# Exploring a nanobody's interface with a Streptomyces DUF4232 protein

The target, from a Streptomyces DUF4232 domain-containing protein: MLEDGGTTATIVLMNKGSYSCRIGGFPGVDLTSMNGDERWSLVRSSQKWSPVEVEAGQSTEFTLNLAFTGEQEGLYQPAWVEITPPDETKALKIEWPWETGTLVDQRSATHPGTFVNPIG

The starting nanobody: QVQLVESGGGSVQPGESLRLSCQASGRISDLDSMAWYRQAPGKQRELVARIYSDGSTAYGDSAWGRFTISRDNTRNTVYLQMTSLNVEDTAVYYCNGRKIYNRGILIIGDYWGRGTQVTVSS

Here is the predicted structure of the unmutated complex.
Amino acid sequence: MLEDGGTTATIVLMNKGSYSCRIGGFPGVDLTSMNGDERWSLVRSSQKWSPVEVEAGQSTEFTLNLAFTGEQEGLYQPAWVEITPPDETKALKIEWPWETGTLVDQRSATHPGTFVNPIG
Amino acid sequence: QVQLVESGGGSVQPGESLRLSCQASGRISDLDSMAWYRQAPGKQRELVARIYSDGSTAYGDSAWGRFTISRDNTRNTVYLQMTSLNVEDTAVYYCNGRKIYNRGILIIGDYWGRGTQVTVSS
């Protein structure tokens, strides 16, 4: 449990526009439960970043660190993840990919094992 | 989700062989691939070898010709057979499992072991 190397999710963002864009920093990442009332806004890591240029039709990516647990208490079960790219107001809402497995509920933690890393 | 535990690391002399094992808590047949990565002091983690669900393999430049990745679905285990080891192979070796998800966008899930130390010294 505490000794494994953990789980990461790489989220690939494609530039579907007609022009290159410059993007950097941390996406906003919010988890929601089945009813949507138990929102969890993920903290950012301390990882340094620089803006990247993404040509039309090309992709960039960012990662999440995810603290899964097999415990019976202190759990948070996401249903959806909402991703807001830097400098945008509209979120991408997608279904949580891990249909089995539950996160440690760290919404109140100062140093959670579930967090967002920057683009690049 | 999958937990991975490496074993088989240790200290060896140059020219010797070593076999690493990685035991998975979940069915490795449900993953798209399994891999070994390594990280030497002061270096970035790098791919050593990857084995895909169809049995095909890919090797990093440092491993070509000397290392062999294999798996045993019955034992739920992935192996890295290392031969002709040299000092430059000294690193922490990490087991990786990869599952690709499509939820309108591409999401790559990576499961990591805690690593096992391999030290090659005379």
């Amino acid at each position: 449990m505490l000794e494994d190397g953990g789980t990461t999710a790489t989220i690939v963002l494609m530039n579907k526009g007609s022009y290159s864009c410059r993007i950097g920093g941390f996406p906003g990442v919010d988890l929601t439960s089945m009813n949507g009332d138990e929102r969890w806004s993920l903290v950012r890591s301390s990882q340094k970043w620089s803006p990247v240029e993404v040509e039309a039709g090309q992709s960039t990516e960012f990662t999440l660190n995810l603290a899964f647990t097999g415990e019976q208490e202190g759990l948070y079960q996401p249903a959806w993840v909402e991703i807001t790219p830097p400098d945008e107001t509209k979120a991408l809402k997608i279904e949580w990919p891990w249909e089995t497995g539950t996160l440690v509920d760290q919404r109140s933690a100062t140093h959670p094992g579930t967090f967002v890393n920057p683009i690049g | 989700q999958v937990q991975l535990v490496e074993s088989g690391g240790g200290s060896v002399q140059p020219g010797e062989s070593l076999r690493l094992s990685c035991q998975a808590s979940g069915r490795i047949s449900d993953l798209d691939s399994m891999a070994w990565y390594r990280q030497a002091p002061g270096k970035q983690r790098e791919l050593v070898a990857r084995i895909y669900s169809d049995g095909s393999t890919a090797y990093g430049d440092s491993a070509w010709g000397r290392f062999t990745i294999s798996r045993d679905n019955t034992r739920n285990t992935v192996y890295l057979q290392m031969t002709s080891l040299n000092v430059e192979d000294t690193a922490v070796y990490y087991c990786n499992g990869r599952k690709i998800y499509n939820r309108g966008i591409l999401i790559i899930g990576d499961y990591w072991g805690r690593g096992t130390q391999v030290t090659v010294s005379s």

The site includes the target's T7–V12 strand, the stretch from I94 to T102, and loops carrying G5 and F68. The nanobody pairs its CDR3 backbone with that strand, while neighbouring side chains reach toward the target's I94, P97 and W98. Numbering is sequential along each chain, rather than by an antibody scheme, and all replacements are in the binder.

Every structure and binding outcome here is computed, not measured.

## 1. M34T

M34, in CDR1, has no consistent contact with the target. Does M34T disrupt association? No, predicted association is essentially unaffected. Threonine makes no lasting contact either, which probably explains the indifference. The starting design remains the running best.

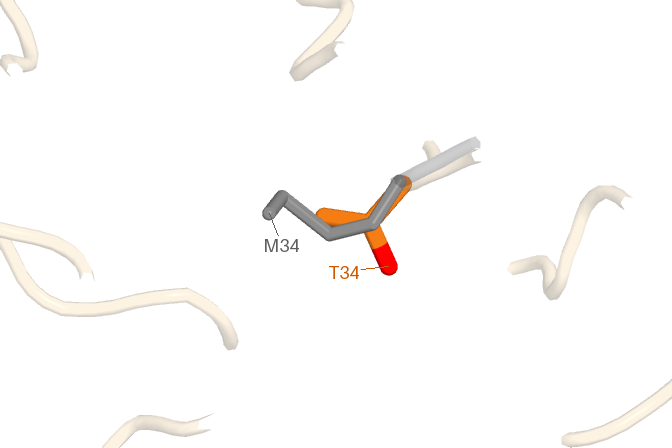
M34T, with no target residue near enough to draw; close-ups show old side chains in gray, new ones in orange and target residues in blue. Throughout, dashed lines are the polar contacts of just the one model drawn; the text follows the consensus of the predictions, so the two can differ.

## 2. R103Y and I107R

In CDR3, R103 lies against target I94, E95 and P97 and hydrogen-bonds to P97's backbone, while I107 also touches P97. Would swapping the running best for this variant improve our hit? No, a large setback is predicted. No reliable pose emerges. Moving the positive charge onto a nonpolar contact may be costly, but the two effects cannot be separated.

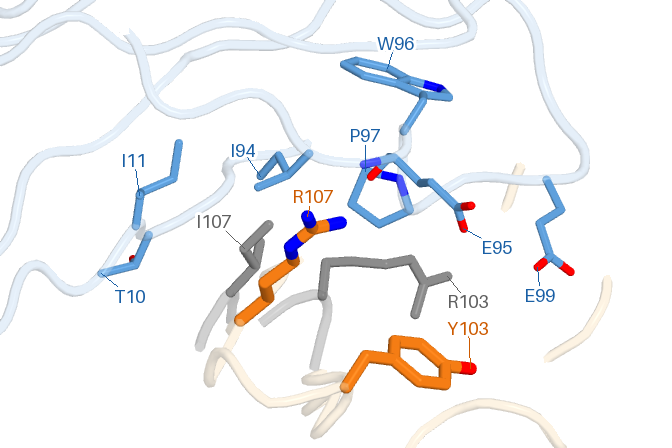
R103Y and I107R laid onto the earlier pose, near target I11, I94, E95 and P97.

## 3. I107L

I107 rests on the ring of target P97. Does I107L improve binding, or is it a liability? It is a severe predicted liability, leaving the binder's placement uncertain. Leucine is similarly hydrophobic, so shape probably matters: isoleucine branches next to the backbone, which suits an extended strand.

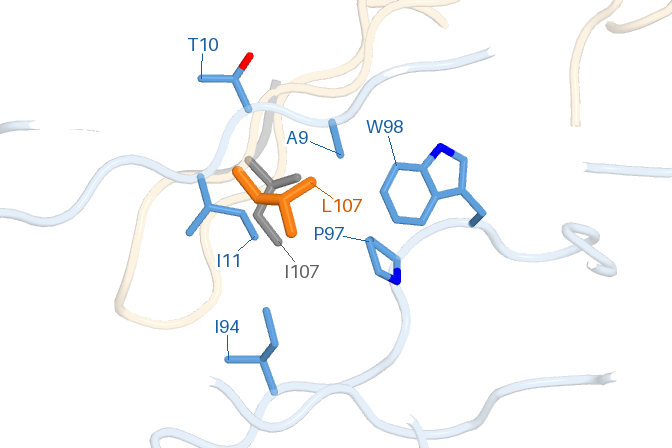
I107L beside target I11, I94, P97 and W98.

## 4. Y101R and G109R

CDR3's Y101 touches target P97 and W98 and hydrogen-bonds to W98; G109 only grazes T8, A9 and W98. Do Y101R and G109R compromise binding relative to the running best? Yes, badly, in the prediction. No dependable complex forms. Two long, charged side chains may suit this largely nonpolar patch poorly, though either could be responsible.

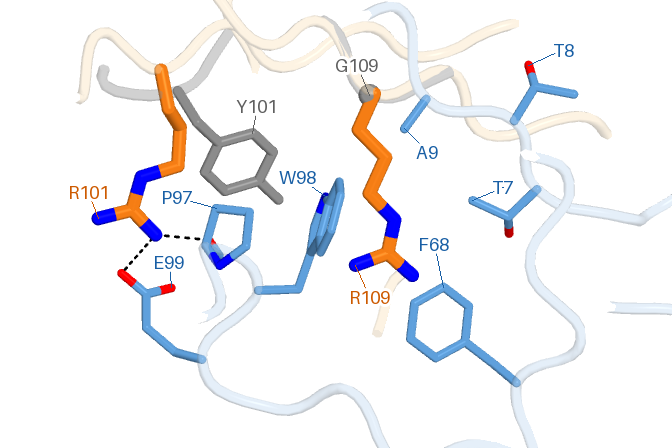
Y101R and G109R near target A9, P97 and W98.

## 5. L106I and D110S

The backbones of L106 and D110 hydrogen-bond to target V12 and T8 respectively, and L106 also leans on V12. Would this variant be a stronger or a weaker candidate? Much weaker, the model suggests. Both new residues keep those contacts, though binder I107 slips off target P97. That small change hardly explains so large a drop.

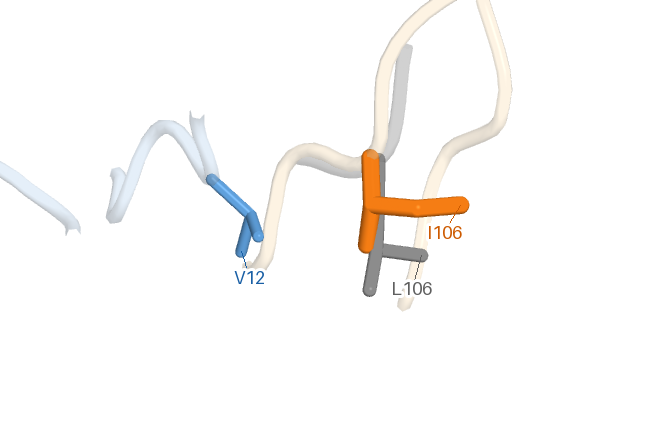
L106I next to target V12.

## 6. R103W and L106W

R103 spans target I94, E95 and P97, and L106 sits against V12. Do two tryptophans here disrupt association? Yes, modelled association is heavily disrupted, with no convincing pose. The bulky rings may crowd the interface, although neither is tested alone.

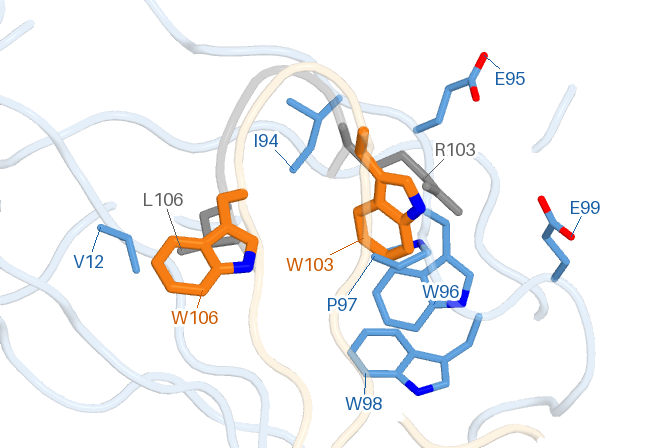
R103W and L106W laid onto the earlier pose, near target V12, I94, E95 and P97.

## 7. G109E

G109 just brushes target T8, A9 and W98. Would switching to G109E improve our hit? No, it is a major predicted setback. The model cannot place the binder with confidence. Burying a carboxylate beside alanine and tryptophan would probably cost water contacts with little in return.

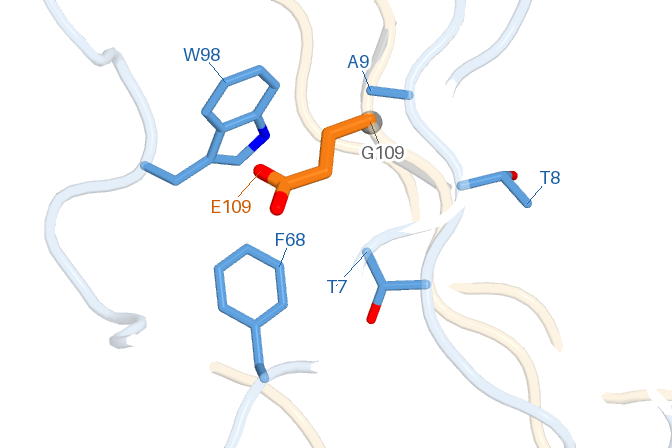
G109E among target T8, A9 and W98.

## 8. D110Y

D110 pairs with target T8 through its backbone. Is D110Y an improvement or a liability? A serious liability, by prediction, with no trustworthy pose. Tyrosine could make the same backbone bond, so the contacts leave this unexplained; its bulk or the lost charge may matter.

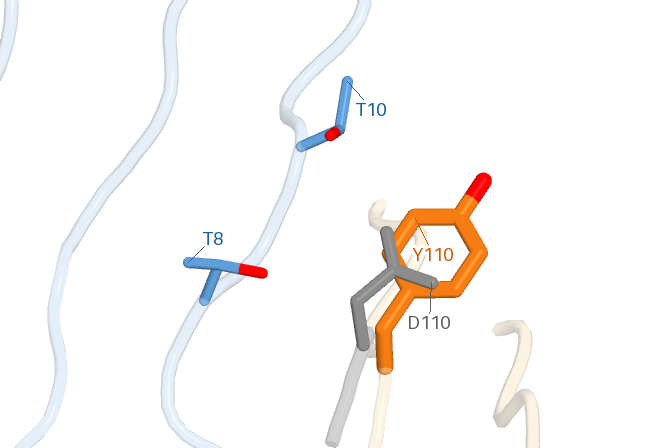
D110Y beside target T8 and T10.

## 9. R103K and G109H

R103 contacts target I94, E95 and P97, while G109 scarcely reaches the surface. Do R103K and G109H compromise binding? Yes, predicted binding falls sharply. K103 keeps P97 and forms a salt bridge with target E99, but leaves I94 and E95. H109 touches target T7, F68 and W98, hydrogen-bonding to T7 and W98, while binder Y101 and Y111 lose their bonds to W98. The new contacts may simply displace more useful ones.

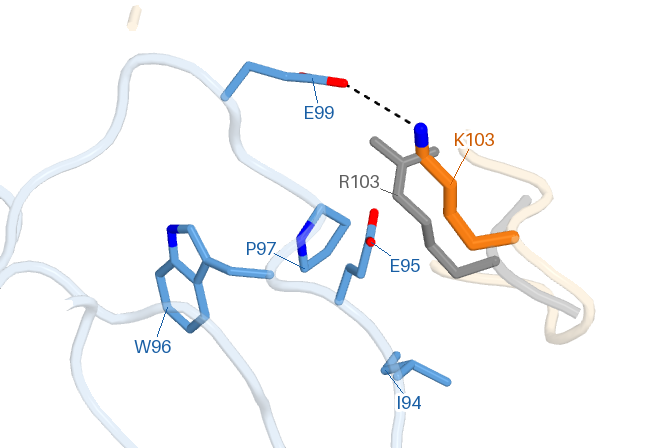
R103K near target I94, E95, P97 and E99.

## 10. G109N and D110Q

G109 makes only glancing contact, and D110 shares a backbone bond with target T8. Would this pair make a stronger or a weaker binder? Far weaker, according to the model, which finds no reliable arrangement. A polar group at 109 may be unwelcome, but D110Q could equally be the cause.

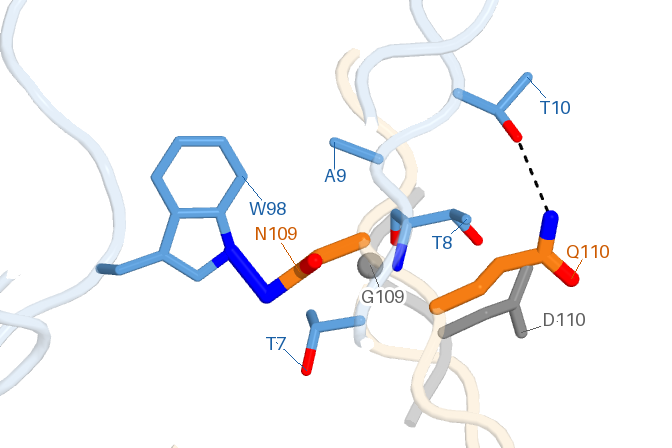
G109N and D110Q near target T8, A9, T10 and W98.

## 11. Y52K and A58K

Y52 and A58, in CDR2, make no regular contact with the target. Do Y52K and A58K disrupt association? No, association is predicted to improve. Neither lysine settles against the target, and binder I107 loses its touch on target P97, so contacts do not explain the gain. Added positive charge might complement this acidic target at a distance. Both replacements enter the running best.

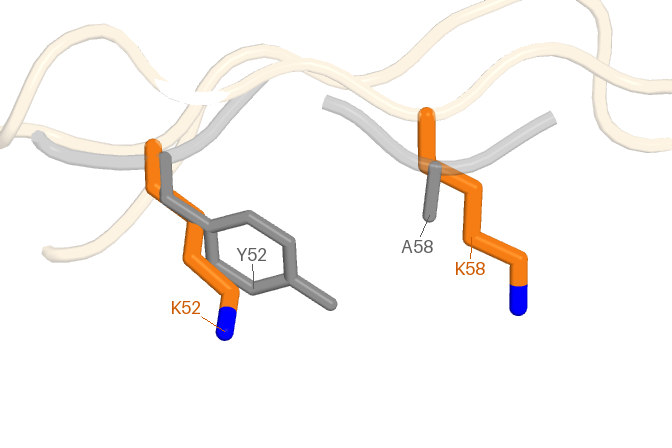
Y52K and A58K, with no target residue close enough to draw.

## 12. G109I

G109, lacking a side chain, only skims target T8, A9 and W98. Would adopting G109I improve our hit? Yes, an improvement is predicted. Isoleucine settles against target A9 and T100. Binder Y101 trades W98 for T100, R103 loses its hydrogen bond to P97, and framework Q1 gains contacts with target T69 and G101. A branched, nonpolar side chain probably fills spare room while favoring the strand shape. G109I is carried forward.

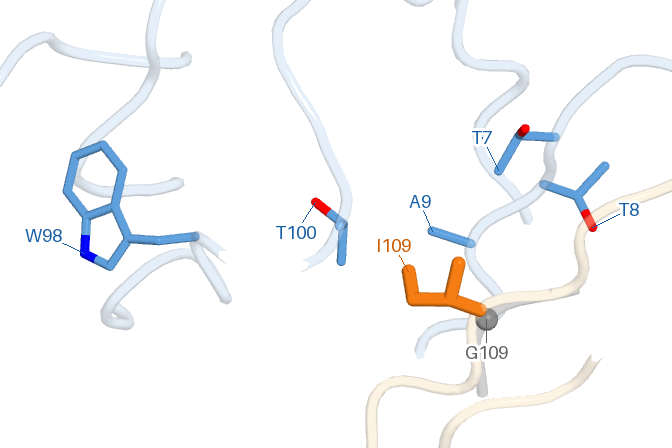
G109I among target A9, W98 and T100.

## 13. I105R and I109T

CDR3's I105 touches target I94, and I109 touches A9 and T100. Do I105R and I109T help, or are they a liability? Together they are a large predicted liability. R105 keeps I94 and adds target L92. T109 instead touches and hydrogen-bonds to W98, while binder Y101 and Y111 both lose target T100. Either polar replacement could be weakening a hydrophobic contact.

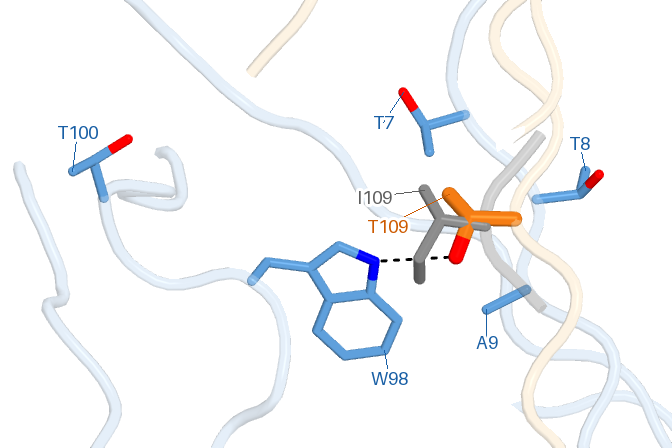
I109T near target A9, W98 and T100.

## 14. I107K

In the running best, I107 is again modelled against target P97. Does I107K compromise binding? Yes, severely, in the model. Lysine still reaches P97, but the pose shifts: binder Y101 loses target T100, I105 loses I94, and R103 loses a salt bridge it now has with E99. As with leucine, the result suggests that isoleucine's shape helps position the loop.

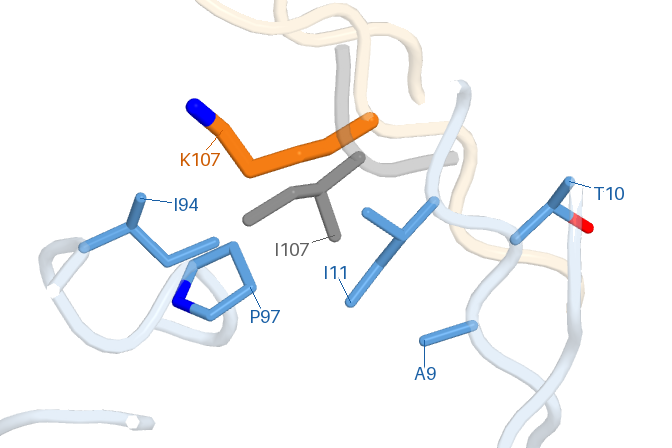
I107K beside target I11, I94 and P97.

## 15. I108W and Y111T

I108 pairs with the backbone of target T10. Y111, also in CDR3, now touches target T7 and F68 and hydrogen-bonds to T100's backbone. Would I108W with Y111T be stronger or weaker? Much weaker, the prediction says. W108 keeps the pairing and adds contact with T10 and V12, but T111 only grazes G6 and T7. Binder Q1 and Y101 also lose contacts. Losing tyrosine's reach may outweigh whatever tryptophan adds.

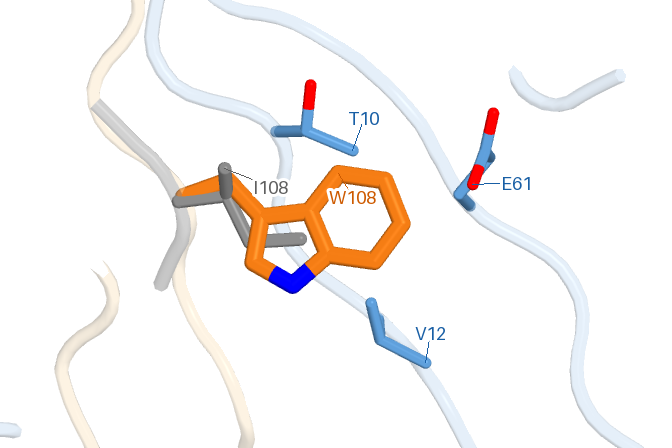
I108W near target T10, V12 and E61.

## 16. D32N and R103L

D32, in CDR1, has no stable target contact; R103 lies along target I94, E95 and P97 and pairs its charge with E99. Do D32N and R103L disrupt association? Yes, the computed disruption is large. N32 stays unengaged, L103 retains only P97, and binder Y111 loses target F68 and T100. Leucine's shorter, uncharged side chain is the likelier cause, though it is not isolated.

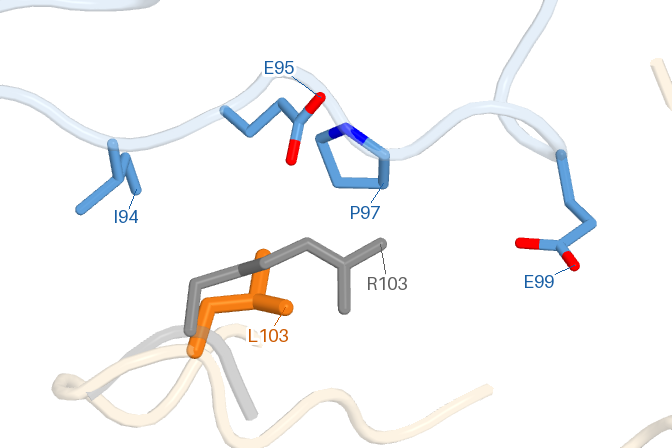
R103L near target I94, E95, P97 and E99.

## 17. R103I and Y111L

R103 reaches target I94, E95, P97 and E99, while Y111 engages T7, F68 and T100. Would this variant improve our hit? No, a steep setback is predicted. I103 keeps only I94, and L111 only T7. Binder I105 and I109 pick up target I11 and W98 respectively, but these nonpolar contacts apparently cannot replace the lost reach, salt bridge and hydrogen bond.

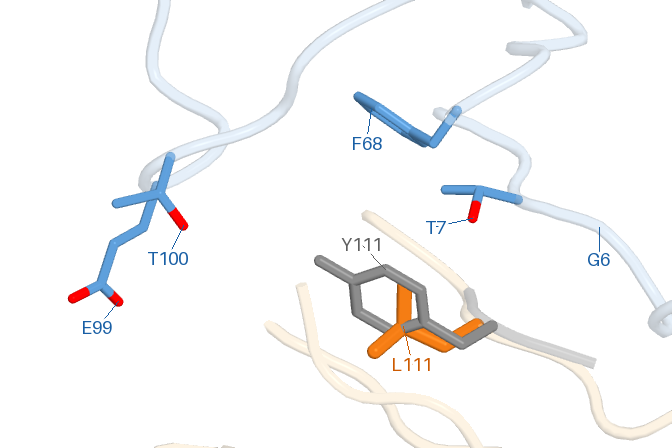
Y111L near target T7, F68 and T100.

## What this target wants from a binder

The best design overall carries Y52K, A58K and G109I. Its modelled interface is confident, and it is predicted to bind far better than the start.

Its sequence: QVQLVESGGGSVQPGESLRLSCQASGRISDLDSMAWYRQAPGKQRELVARIKSDGSTKYGDSAWGRFTISRDNTRNTVYLQMTSLNVEDTAVYYCNGRKIYNRGILIIIDYWGRGTQVTVSS

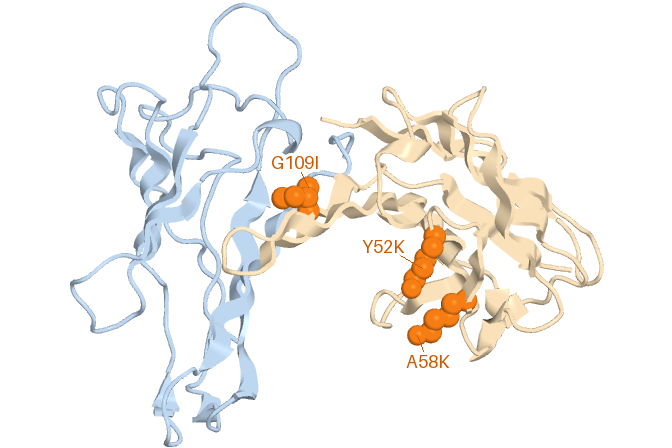
The final complex, with the target pale blue, the binder pale orange and the changed side chains as orange spheres.

The predictions favor an extended CDR3 whose L106, I108 and D110 pair with the backbone of target V12, T10 and T8. Framework W112 continues that pairing at target G6, with binder Q1 near target F68 and R114 against D4.

They favor branched, nonpolar isoleucine at binder 107, against target P97, and at 109, against A9 and T100. The final interface also uses I105 on target I94, a long, positive R103 reaching E99, and aromatic Y101 and Y111 contacting T100, although those positions are changed only in paired replacements. The two CDR2 lysines help as a pair, without direct contact.

The models argue against charge at 107 or 109, tyrosine at 110, and even the modest change to leucine at 107. Every candidate that replaces R103 or Y111, or puts a polar residue at 109, also fares much worse, even when it gains new contacts.